Client: The target is a SPOR domain-containing protein from Cyanophyceae.

Target sequence: MTYSERLYPWAIIRLLPRMQRVVVGRYRNRSDAEGHLKALKRLMPDGKFVIIFDLPEPMNQEAEGSEE

Starting antibody Fv: VH: QVQLVQSGAEVKKPGASVKVSCKASGYTFTSYHIHWVRQAPGQGLEWMGYIDPDSGDTKYAQNFQDRVTMTRDTSISTAYMELSRLRSDDTAVYYCARPLHPPTPDGLLEYWGQGTTVTVSS VL: DIVMSQSPSSLSASVGDRVTITCKSSQSLLLSAFGVNALAWYQQKPGKSPKLLIYWATRRASGVPDRFSGSGSGTDFTLTISSLQPEDFATYYCQQGAKGTTFGQGTKLEIK

This is the structural model for those sequences.
Amino acid sequence: MTYSERLYPWAIIRLLPRMQRVVVGRYRNRSDAEGHLKALKRLMPDGKFVIIFDLPEPMNQEAEGSEE
Amino acid sequence: QVQLVQSGAEVKKPGASVKVSCKASGYTFTSYHIHWVRQAPGQGLEWMGYIDPDSGDTKYAQNFQDRVTMTRDTSISTAYMELSRLRSDDTAVYYCARPLHPPTPDGLLEYWGQGTTVTVSS
Amino acid sequence: DIVMSQSPSSLSASVGDRVTITCKSSQSLLLSAFGVNALAWYQQKPGKSPKLLIYWATRRASGVPDRFSGSGSGTDFTLTISSLQPEDFATYYCQQGAKGTTFGQGTKLEIK
């Protein structure tokens, strides 16, 4: 997860057959993601898209193994 | 309604610089790249580069790399293209354009400014 | 850079004719993550900005008449106008957006 990805935690995900997923964009805030989702629905009305909040896991959390 | 409104026509001498503006409205300015494309009289479309208004990052076509500077002012939703060391063959209409999708990987251009005529003559 | 080769460079046709313009790219334009080809077609009339006709190789932009259609995938693409109207006499460009941005050289469609 890059520094730029941390600044853009709102992601639009395209849902594809066989549970495949593709990140189609990342945004600083939900309103930007919603604007792009509206554009994507206009351009590809048959596509399935969802907005998620996808913040990268903190490195210290992952390093400490907090899920153990 | 998405609009891109460009600054007016310019007449320049060889060796000068020109700075064209492109004011965007009807969408979140920082969410899309702004591309610049020029067209010499009777010729095709020539891509010059783009700017990411959020970061200020740019990508320039090789032919323009050492003469073009693209900037923006996010407070007024305006992009700029400056071309230096003008030559007579820089006479063209200069367009700004916005792609139909977030900056990468799809750069297909959906909305175009009205064009700015730049004439370079001695 | 991806090179775009458009043909023909010009053609003459009559109102009511079916015309076909082709565009070939030096590399595939398929954006596998999206399942679309990064190829657009534009119409440009003298003194006007280009107008988007077709995006993602096959989809018509809003307000574009049904007589305009796009087809093809990968490296070979076609714009078809099924029955020419007087307002269709213009210059047409293809454009790739897969790696940077490159335009075809244009096809001037003139009245016969």
């Amino acid at each position: 997860m890059t520094y730029s990805e941390r600044l853009y935690p709102w992601a639009i995900i395209r849902l594809l057959p066989r549970m495949q997923r593709v990140v189609v964009g990342r945004y600083r805030n939900r309103s930007d993601a919603e604007g792009h989702l509206k554009a994507l629905k206009r351009l590809m009305p048959d596509g399935k898209f969802v907005i998620i909040f996808d913040l990268p896991e903190p490195m210290n959390q992952e390093a400490e193994g907090s899920e153990e | 309604q998405v609009q891109l409104v460009q600054s007016g026509a310019e007449v320049k001498k060889p060796g000068a610089s020109v700075k064209v503006s492109c004011k965007a409205s009807g969408y979140t300015f920082t969410s899309y790249h702004i591309h610049w494309v020029r067209q010499a009289p009777g010729q095709g479309l020539e891509w010059m580069g783009y700017i990411d208004p959020d970061s200020g990052d740019t990508k320039y076509a090789q032919n323009f790399q050492d003469r073009v500077t693209m900037t923006r002012d996010t407070s007024i939703s305006t992009a700029y293209m400056e071309l230096s060391r003008l030559r007579s063959d820089d006479t063209a209409v200069y367009y700004c354009a916005r792609p139909l999708h977030p900056p990468t990987p799809d750069g297909l251009l959906e909305y175009w400014g009205q064009g700015t005529t730049v004439t370079v003559s001695s | 850079d991806i090179v775009m080769s458009q043909s023909p460079s010009s053609l003459s046709a009559s109102v009511g004719d079916r015309v076909t313009i082709t565009c070939k790219s030096s590399q595939s334009l398929l954006l596998s993550a999206f399942g679309v080809n990064a190829l657009a077609w534009y119409q440009q009339k003298p003194g006007k900005s280009p107008k988007l006709l077709i995006y993602w190789a096959t989809r018509r932009a809003s307000g574009v008449p049904d007589r305009f259609s796009g087809s093809g995938s990968g490296t070979d693409f076609t714009l078809t106008i099924s029955s020419l109207q007087p307002e269709d006499f213009a210059t047409y460009y293809c454009q790739q957006g897969a790696k940077g941005t490159t335009f075809g050289q244009g096809t001037k469609l003139e009245i016969k």

Consultant: All structures and binding outcomes here are computed predictions, not measurements.

Client: Numbering each chain sequentially, the first trial is VL A33F, where alanine grazes target Val22. Is it likely to harm binding?

Consultant: Yes, likely harmful. No reliable binding pose emerges, perhaps because the ring lacks room. The starting design remains the parent, the best so far.

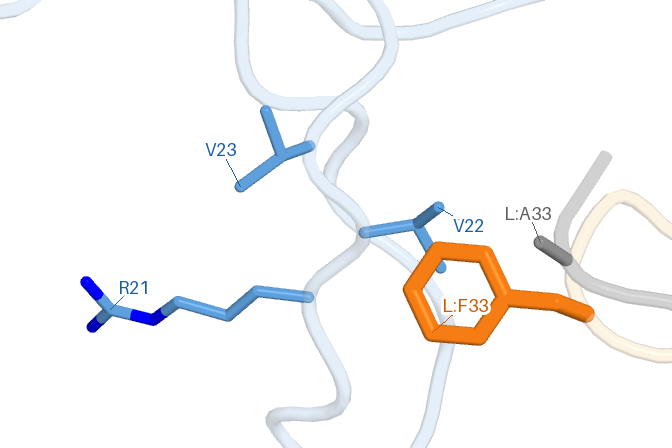
VL A33F overlaid on the parent's pose near target Arg21, Val22 and Val23, with the old side chain gray, the new orange and target residues blue. Dashes in these pictures mark polar contacts in a single prediction; the discussion ignores those that don't recur across predictions.

Client: VL Phe34 rests against target Val24 and makes a backbone hydrogen bond with target Arg14. VL Tyr55 contacts target Leu43 and hydrogen-bonds to its backbone. True or false: VL F34R with VL Y55G weakens predicted binding.

Consultant: True, and the pose is uncertain. Losing either ring could be responsible.

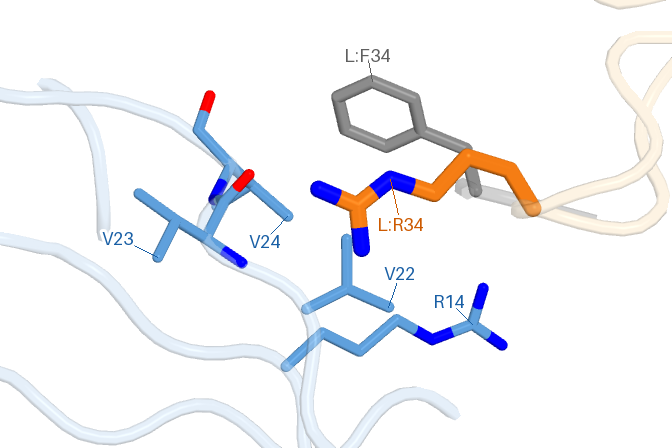
VL F34R overlaid near target Arg14 and Val22 to Val24.

Client: VH Tyr32 lies against target His36, and VH Asp54 forms a salt bridge with target Arg28. Does VH Y32R with VH D54G outperform the parent?

Consultant: No, it is predicted to underperform, with no dependable pose. Ring packing and charge pairing may both suffer.

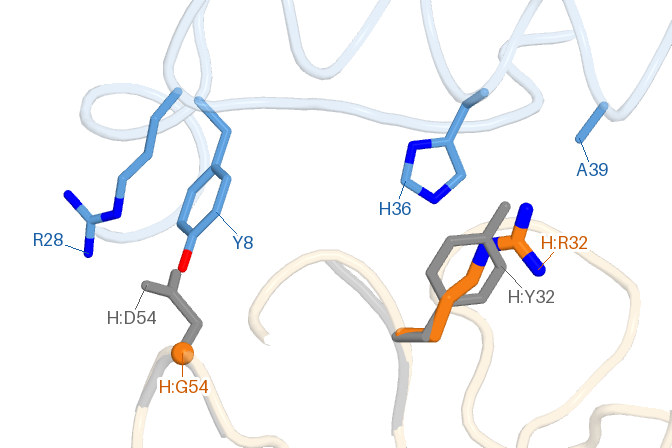
VH Y32R and D54G overlaid near target Arg28 and His36.

Client: Is VL F34R alone, replacing the ring against target Val24, expected to increase affinity?

Consultant: No, a decrease is expected, even with VL Tyr55 intact. The new contacts are uncertain, but a charge probably suits this nonpolar patch poorly.

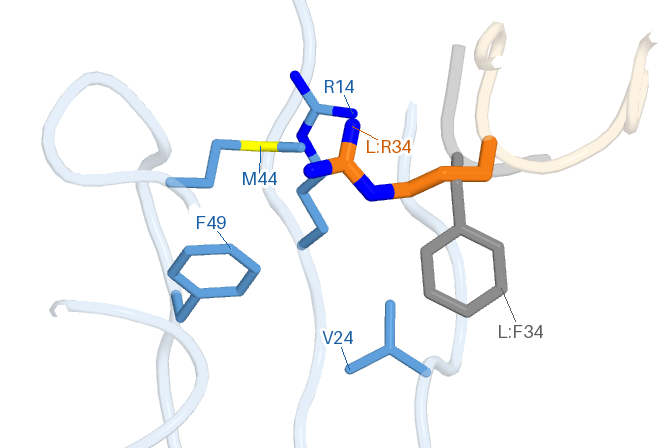
VL F34R overlaid near target Arg14, Val24, Met44 and Phe49.

Client: VH Leu100, in CDR-H3, presses against target Leu43. Is VH L100I likely to be harmful?

Consultant: Yes, likely harmful, and the placement is doubtful. Both residues are hydrophobic, so isoleucine's branching nearer the backbone may be the problem.

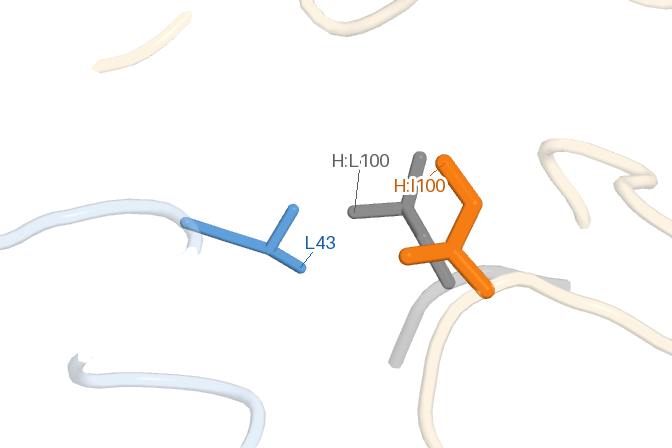
VH L100I beside target Leu43.

Client: VL A33M lengthens the side chain that brushes target Val22. True or false: predicted binding weakens.

Consultant: True, with no clear pose. Flexible methionine and rigid phenylalanine both lose, suggesting this CDR-L1 position needs something small.

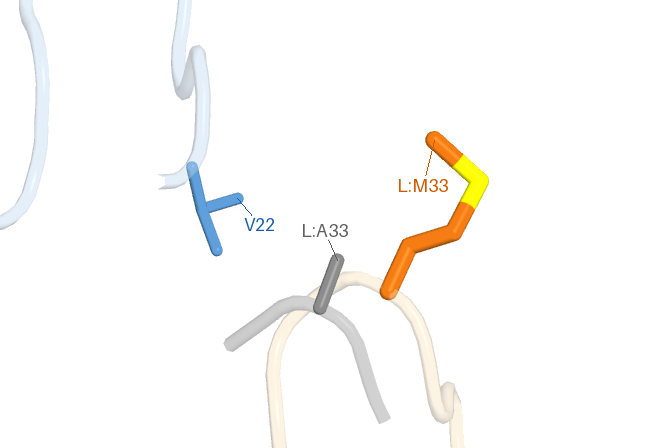
VL A33M overlaid near target Val22.

Client: VH Y32G and VH D54E change the partners of target His36 and Arg28. Does this variant outperform the parent?

Consultant: No, it is predicted to underperform, and its contacts are unresolved. Glutamate keeps the charge, but its extra length or the missing tyrosine ring could hurt.

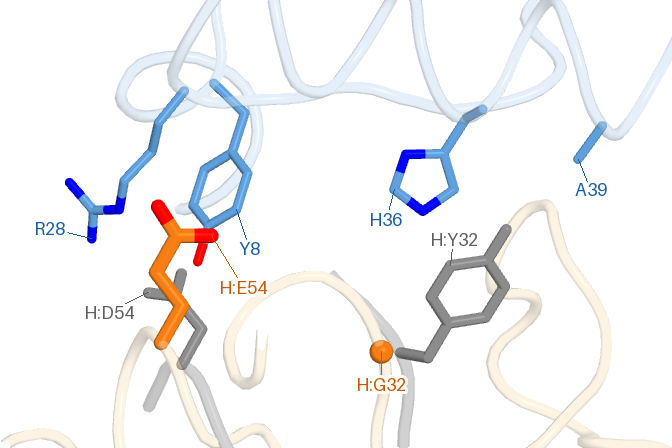
VH Y32G and D54E near target Arg28 and His36.

Client: VL Y55T replaces the framework tyrosine that holds target Leu43. Is affinity expected to increase?

Consultant: No, a decrease is expected, without a trustworthy pose. Threonine has a hydroxyl but is probably too short to reproduce the hydrogen bond and packing.

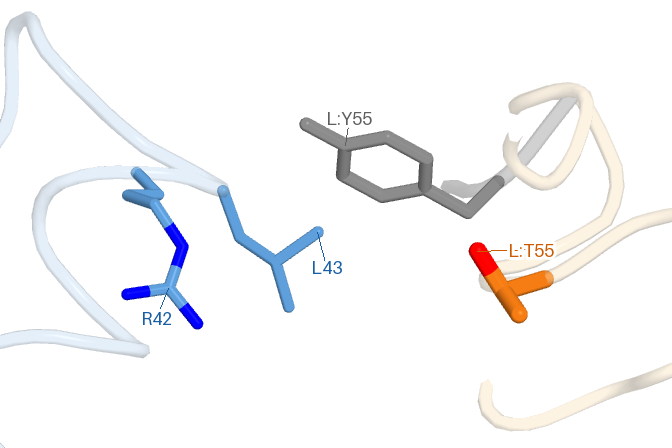
VL Y55T near target Arg42 and Leu43.

Client: VH Ser31, in CDR-H1, makes a backbone hydrogen bond with target His36. Is VH S31R likely to harm binding?

Consultant: Yes, likely harmful. The pose is uncertain, and a backbone contact does not explain the loss, though arginine's bulk or charge might.

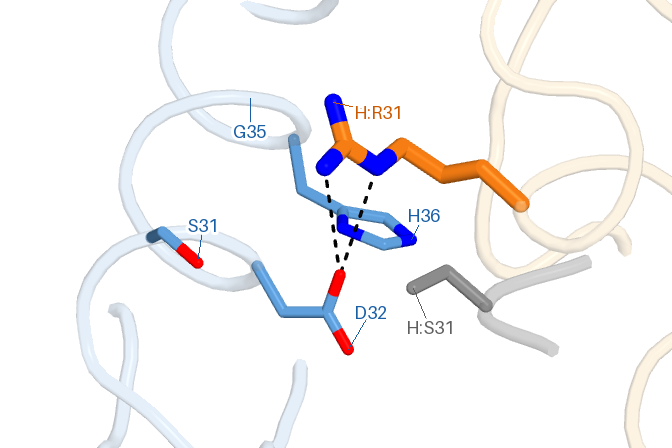
VH S31R near target Asp32, Gly35 and His36.

Client: VH His101 touches target Leu40, while VL Trp56 covers target Leu43 and Met44. True or false: VH H101I with VL W56V weakens predicted binding.

Consultant: True, and no convincing pose appears. Valine may cover too little of that hydrophobic surface, but this trial cannot separate the edits.

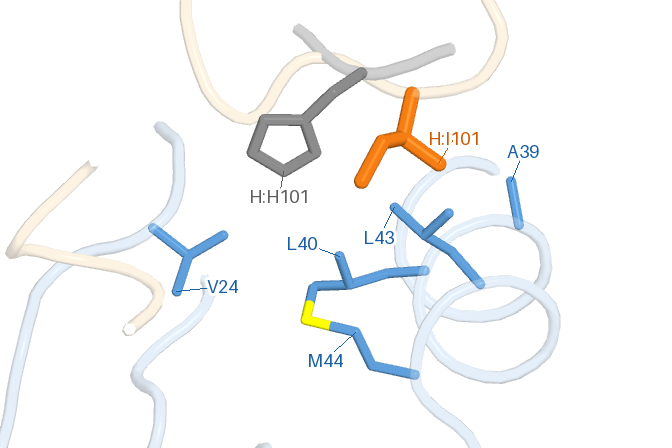
VH H101I near target Ala39, Leu40 and Leu43.

Client: VH D54P and VL Y55G replace side chains that meet target Arg28 and Leu43. Does the pair outperform the parent?

Consultant: No, it is predicted to underperform, with uncertain placement. Every replacement of VL Tyr55 accompanies a loss, although proline could also distort CDR-H2.

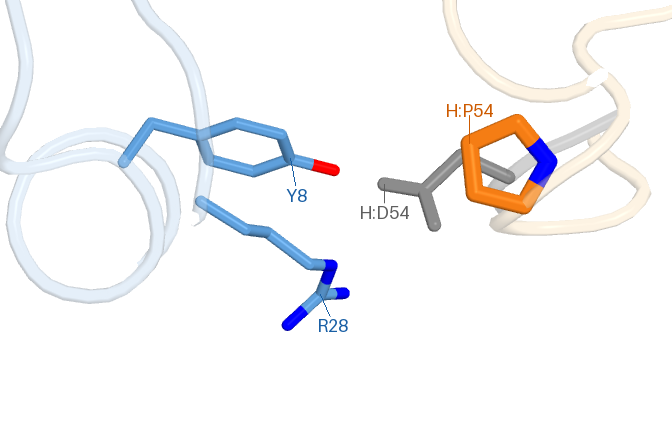
VH D54P overlaid near target Tyr8 and Arg28.

Client: VL F34Y adds a hydroxyl to the ring against target Val24. Is affinity expected to increase?

Consultant: Yes, an increase is expected, and this becomes the parent. VL Tyr34 keeps the contacts with target Arg14 and Val24 and also reaches target Leu40.

The pose shifts. VH Leu100 gains a backbone hydrogen bond with target Arg42, and VH His101 meets target Leu43. Meanwhile VH Ser31 and Tyr32 release target His36, and VH Asp54 loses its salt bridge. Better seating on the target's helix plausibly outweighs those losses.

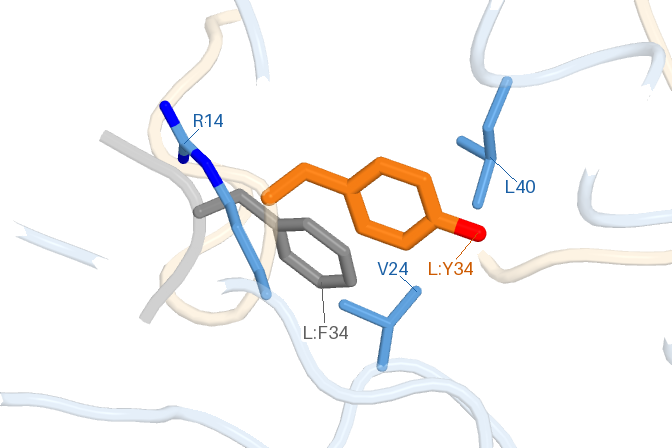
VL F34Y near target Arg14, Val24 and Leu40.

Client: VH His101 now sits against target Ala39 and Leu43. Is VH H101W likely to be harmful?

Consultant: Yes, likely very harmful, with no reliable pose. Tryptophan is probably too large for the space against the helix.

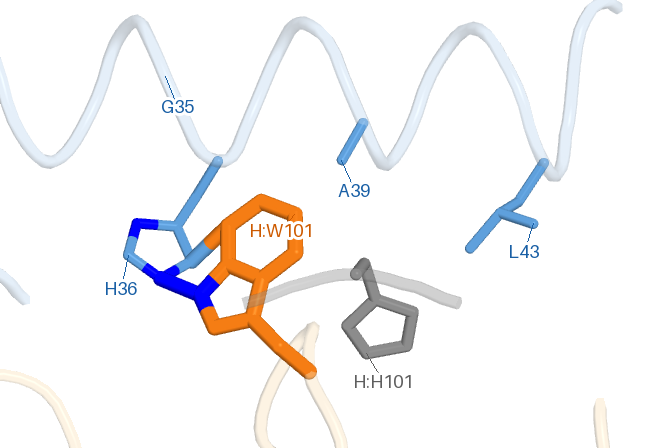
VH H101W near target His36, Ala39 and Leu43.

Client: VH Asp54 now lacks a steady partner, and VH Pro103 only skims target His36. True or false: VH D54R with VH P103H weakens predicted binding.

Consultant: False, predicted binding strengthens, and both edits join the parent. VH Arg54 forms a salt bridge with target Asp32, and VH His103 settles against target Tyr27 and Asp32. VH His101 also gains packing and a hydrogen bond with target His36. Charge pairing and added packing could each help, so neither edit earns sole credit.

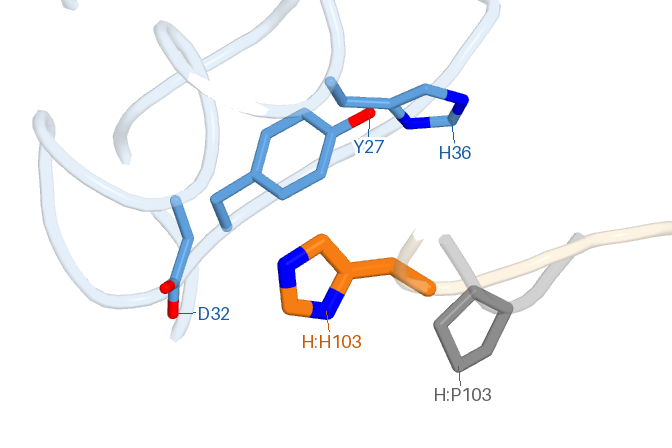
VH P103H near target Tyr27, Asp32 and His36.

Client: VH Tyr32 now makes only glancing contact with target Ala39. Does VH Y32L outperform the parent?

Consultant: No, it is predicted to underperform badly, and its pose is unclear. So faint a contact does not explain that; the ring may support the antibody's own loops.

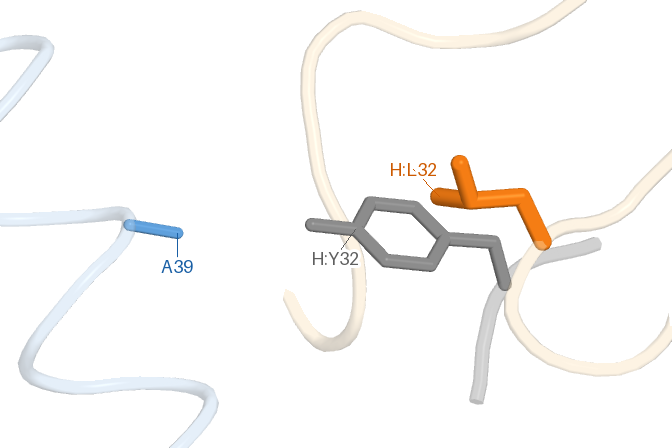
VH Y32L beside target Ala39.

Client: VH His101 contacts target His36 and Leu43, hydrogen-bonding to the former. Is VH H101L expected to increase affinity?

Consultant: Yes, an increase is expected, and the edit is carried forward. Leucine gives up that hydrogen bond but nestles among target His36, Ala39, Leu40 and Leu43. It probably fits this largely nonpolar surface without tryptophan's bulk.

Target His36 also gains a backbone hydrogen bond with VH Pro102 and packing from VH Thr104. The backbone bond with target Arg14 passes from VL Tyr34 to VL Ala33, and VH Leu100 loses its bond with target Arg42.

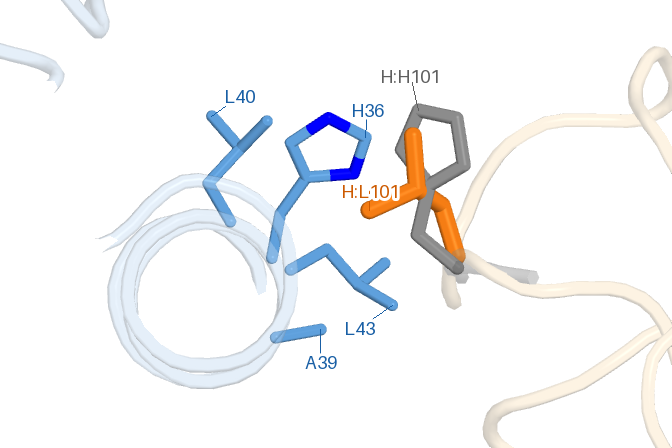
VH H101L near target His36, Ala39, Leu40 and Leu43.

Client: VL Ser32, in CDR-L1, scarcely reaches target Arg14. Is VL S32Y likely to harm binding?

Consultant: No, likely neutral, so the parent stays. Tyrosine leans on target Val22, but that contact apparently brings little net benefit.

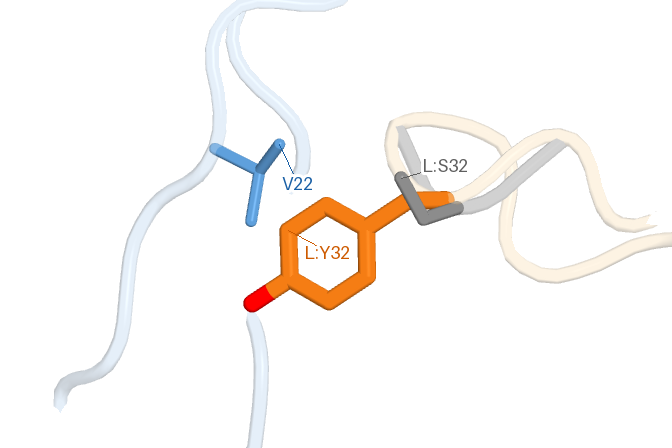
VL S32Y beside target Val22.

Client: Which design ranks best overall?

Consultant: The one carrying VL F34Y with VH D54R, H101L and P103H. It is predicted to bind far better than the start, with a confidently modelled interface.

Its sequence: VH: QVQLVQSGAEVKKPGASVKVSCKASGYTFTSYHIHWVRQAPGQGLEWMGYIDPRSGDTKYAQNFQDRVTMTRDTSISTAYMELSRLRSDDTAVYYCARPLLPHTPDGLLEYWGQGTTVTVSS VL: DIVMSQSPSSLSASVGDRVTITCKSSQSLLLSAYGVNALAWYQQKPGKSPKLLIYWATRRASGVPDRFSGSGSGTDFTLTISSLQPEDFATYYCQQGAKGTTFGQGTKLEIK

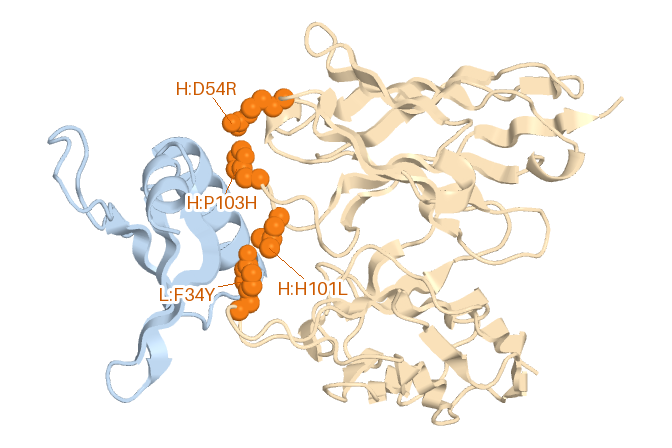
The whole final complex, with the target pale blue, the binder pale orange and side chains that differ from the start as orange spheres.

Client: What does this target want from a binder?

Consultant: The predictions favor hydrophobic cover from target His36 to Met44, supplied by leucines at VH 100 and 101, VH Pro102, and the rings of VL Tyr55 and Trp56. They favor tyrosine at VL 34, which spans target Val24 and Leu40 and, in the best design, hydrogen-bonds to target His36.

Around that core, VH His103 lies against target Tyr27, and opposite charges pair up: VH Arg54 with target Asp32, VH Glu110 with target Arg42, and VL Arg59 with target Asp46. No trial isolates these contributions.

The predictions argue against bulk at VL 33, arginine at VL 34 or VH 31, isoleucine at VH 100, tryptophan at VH 101, and giving up the tyrosines at VL 55 and VH 32.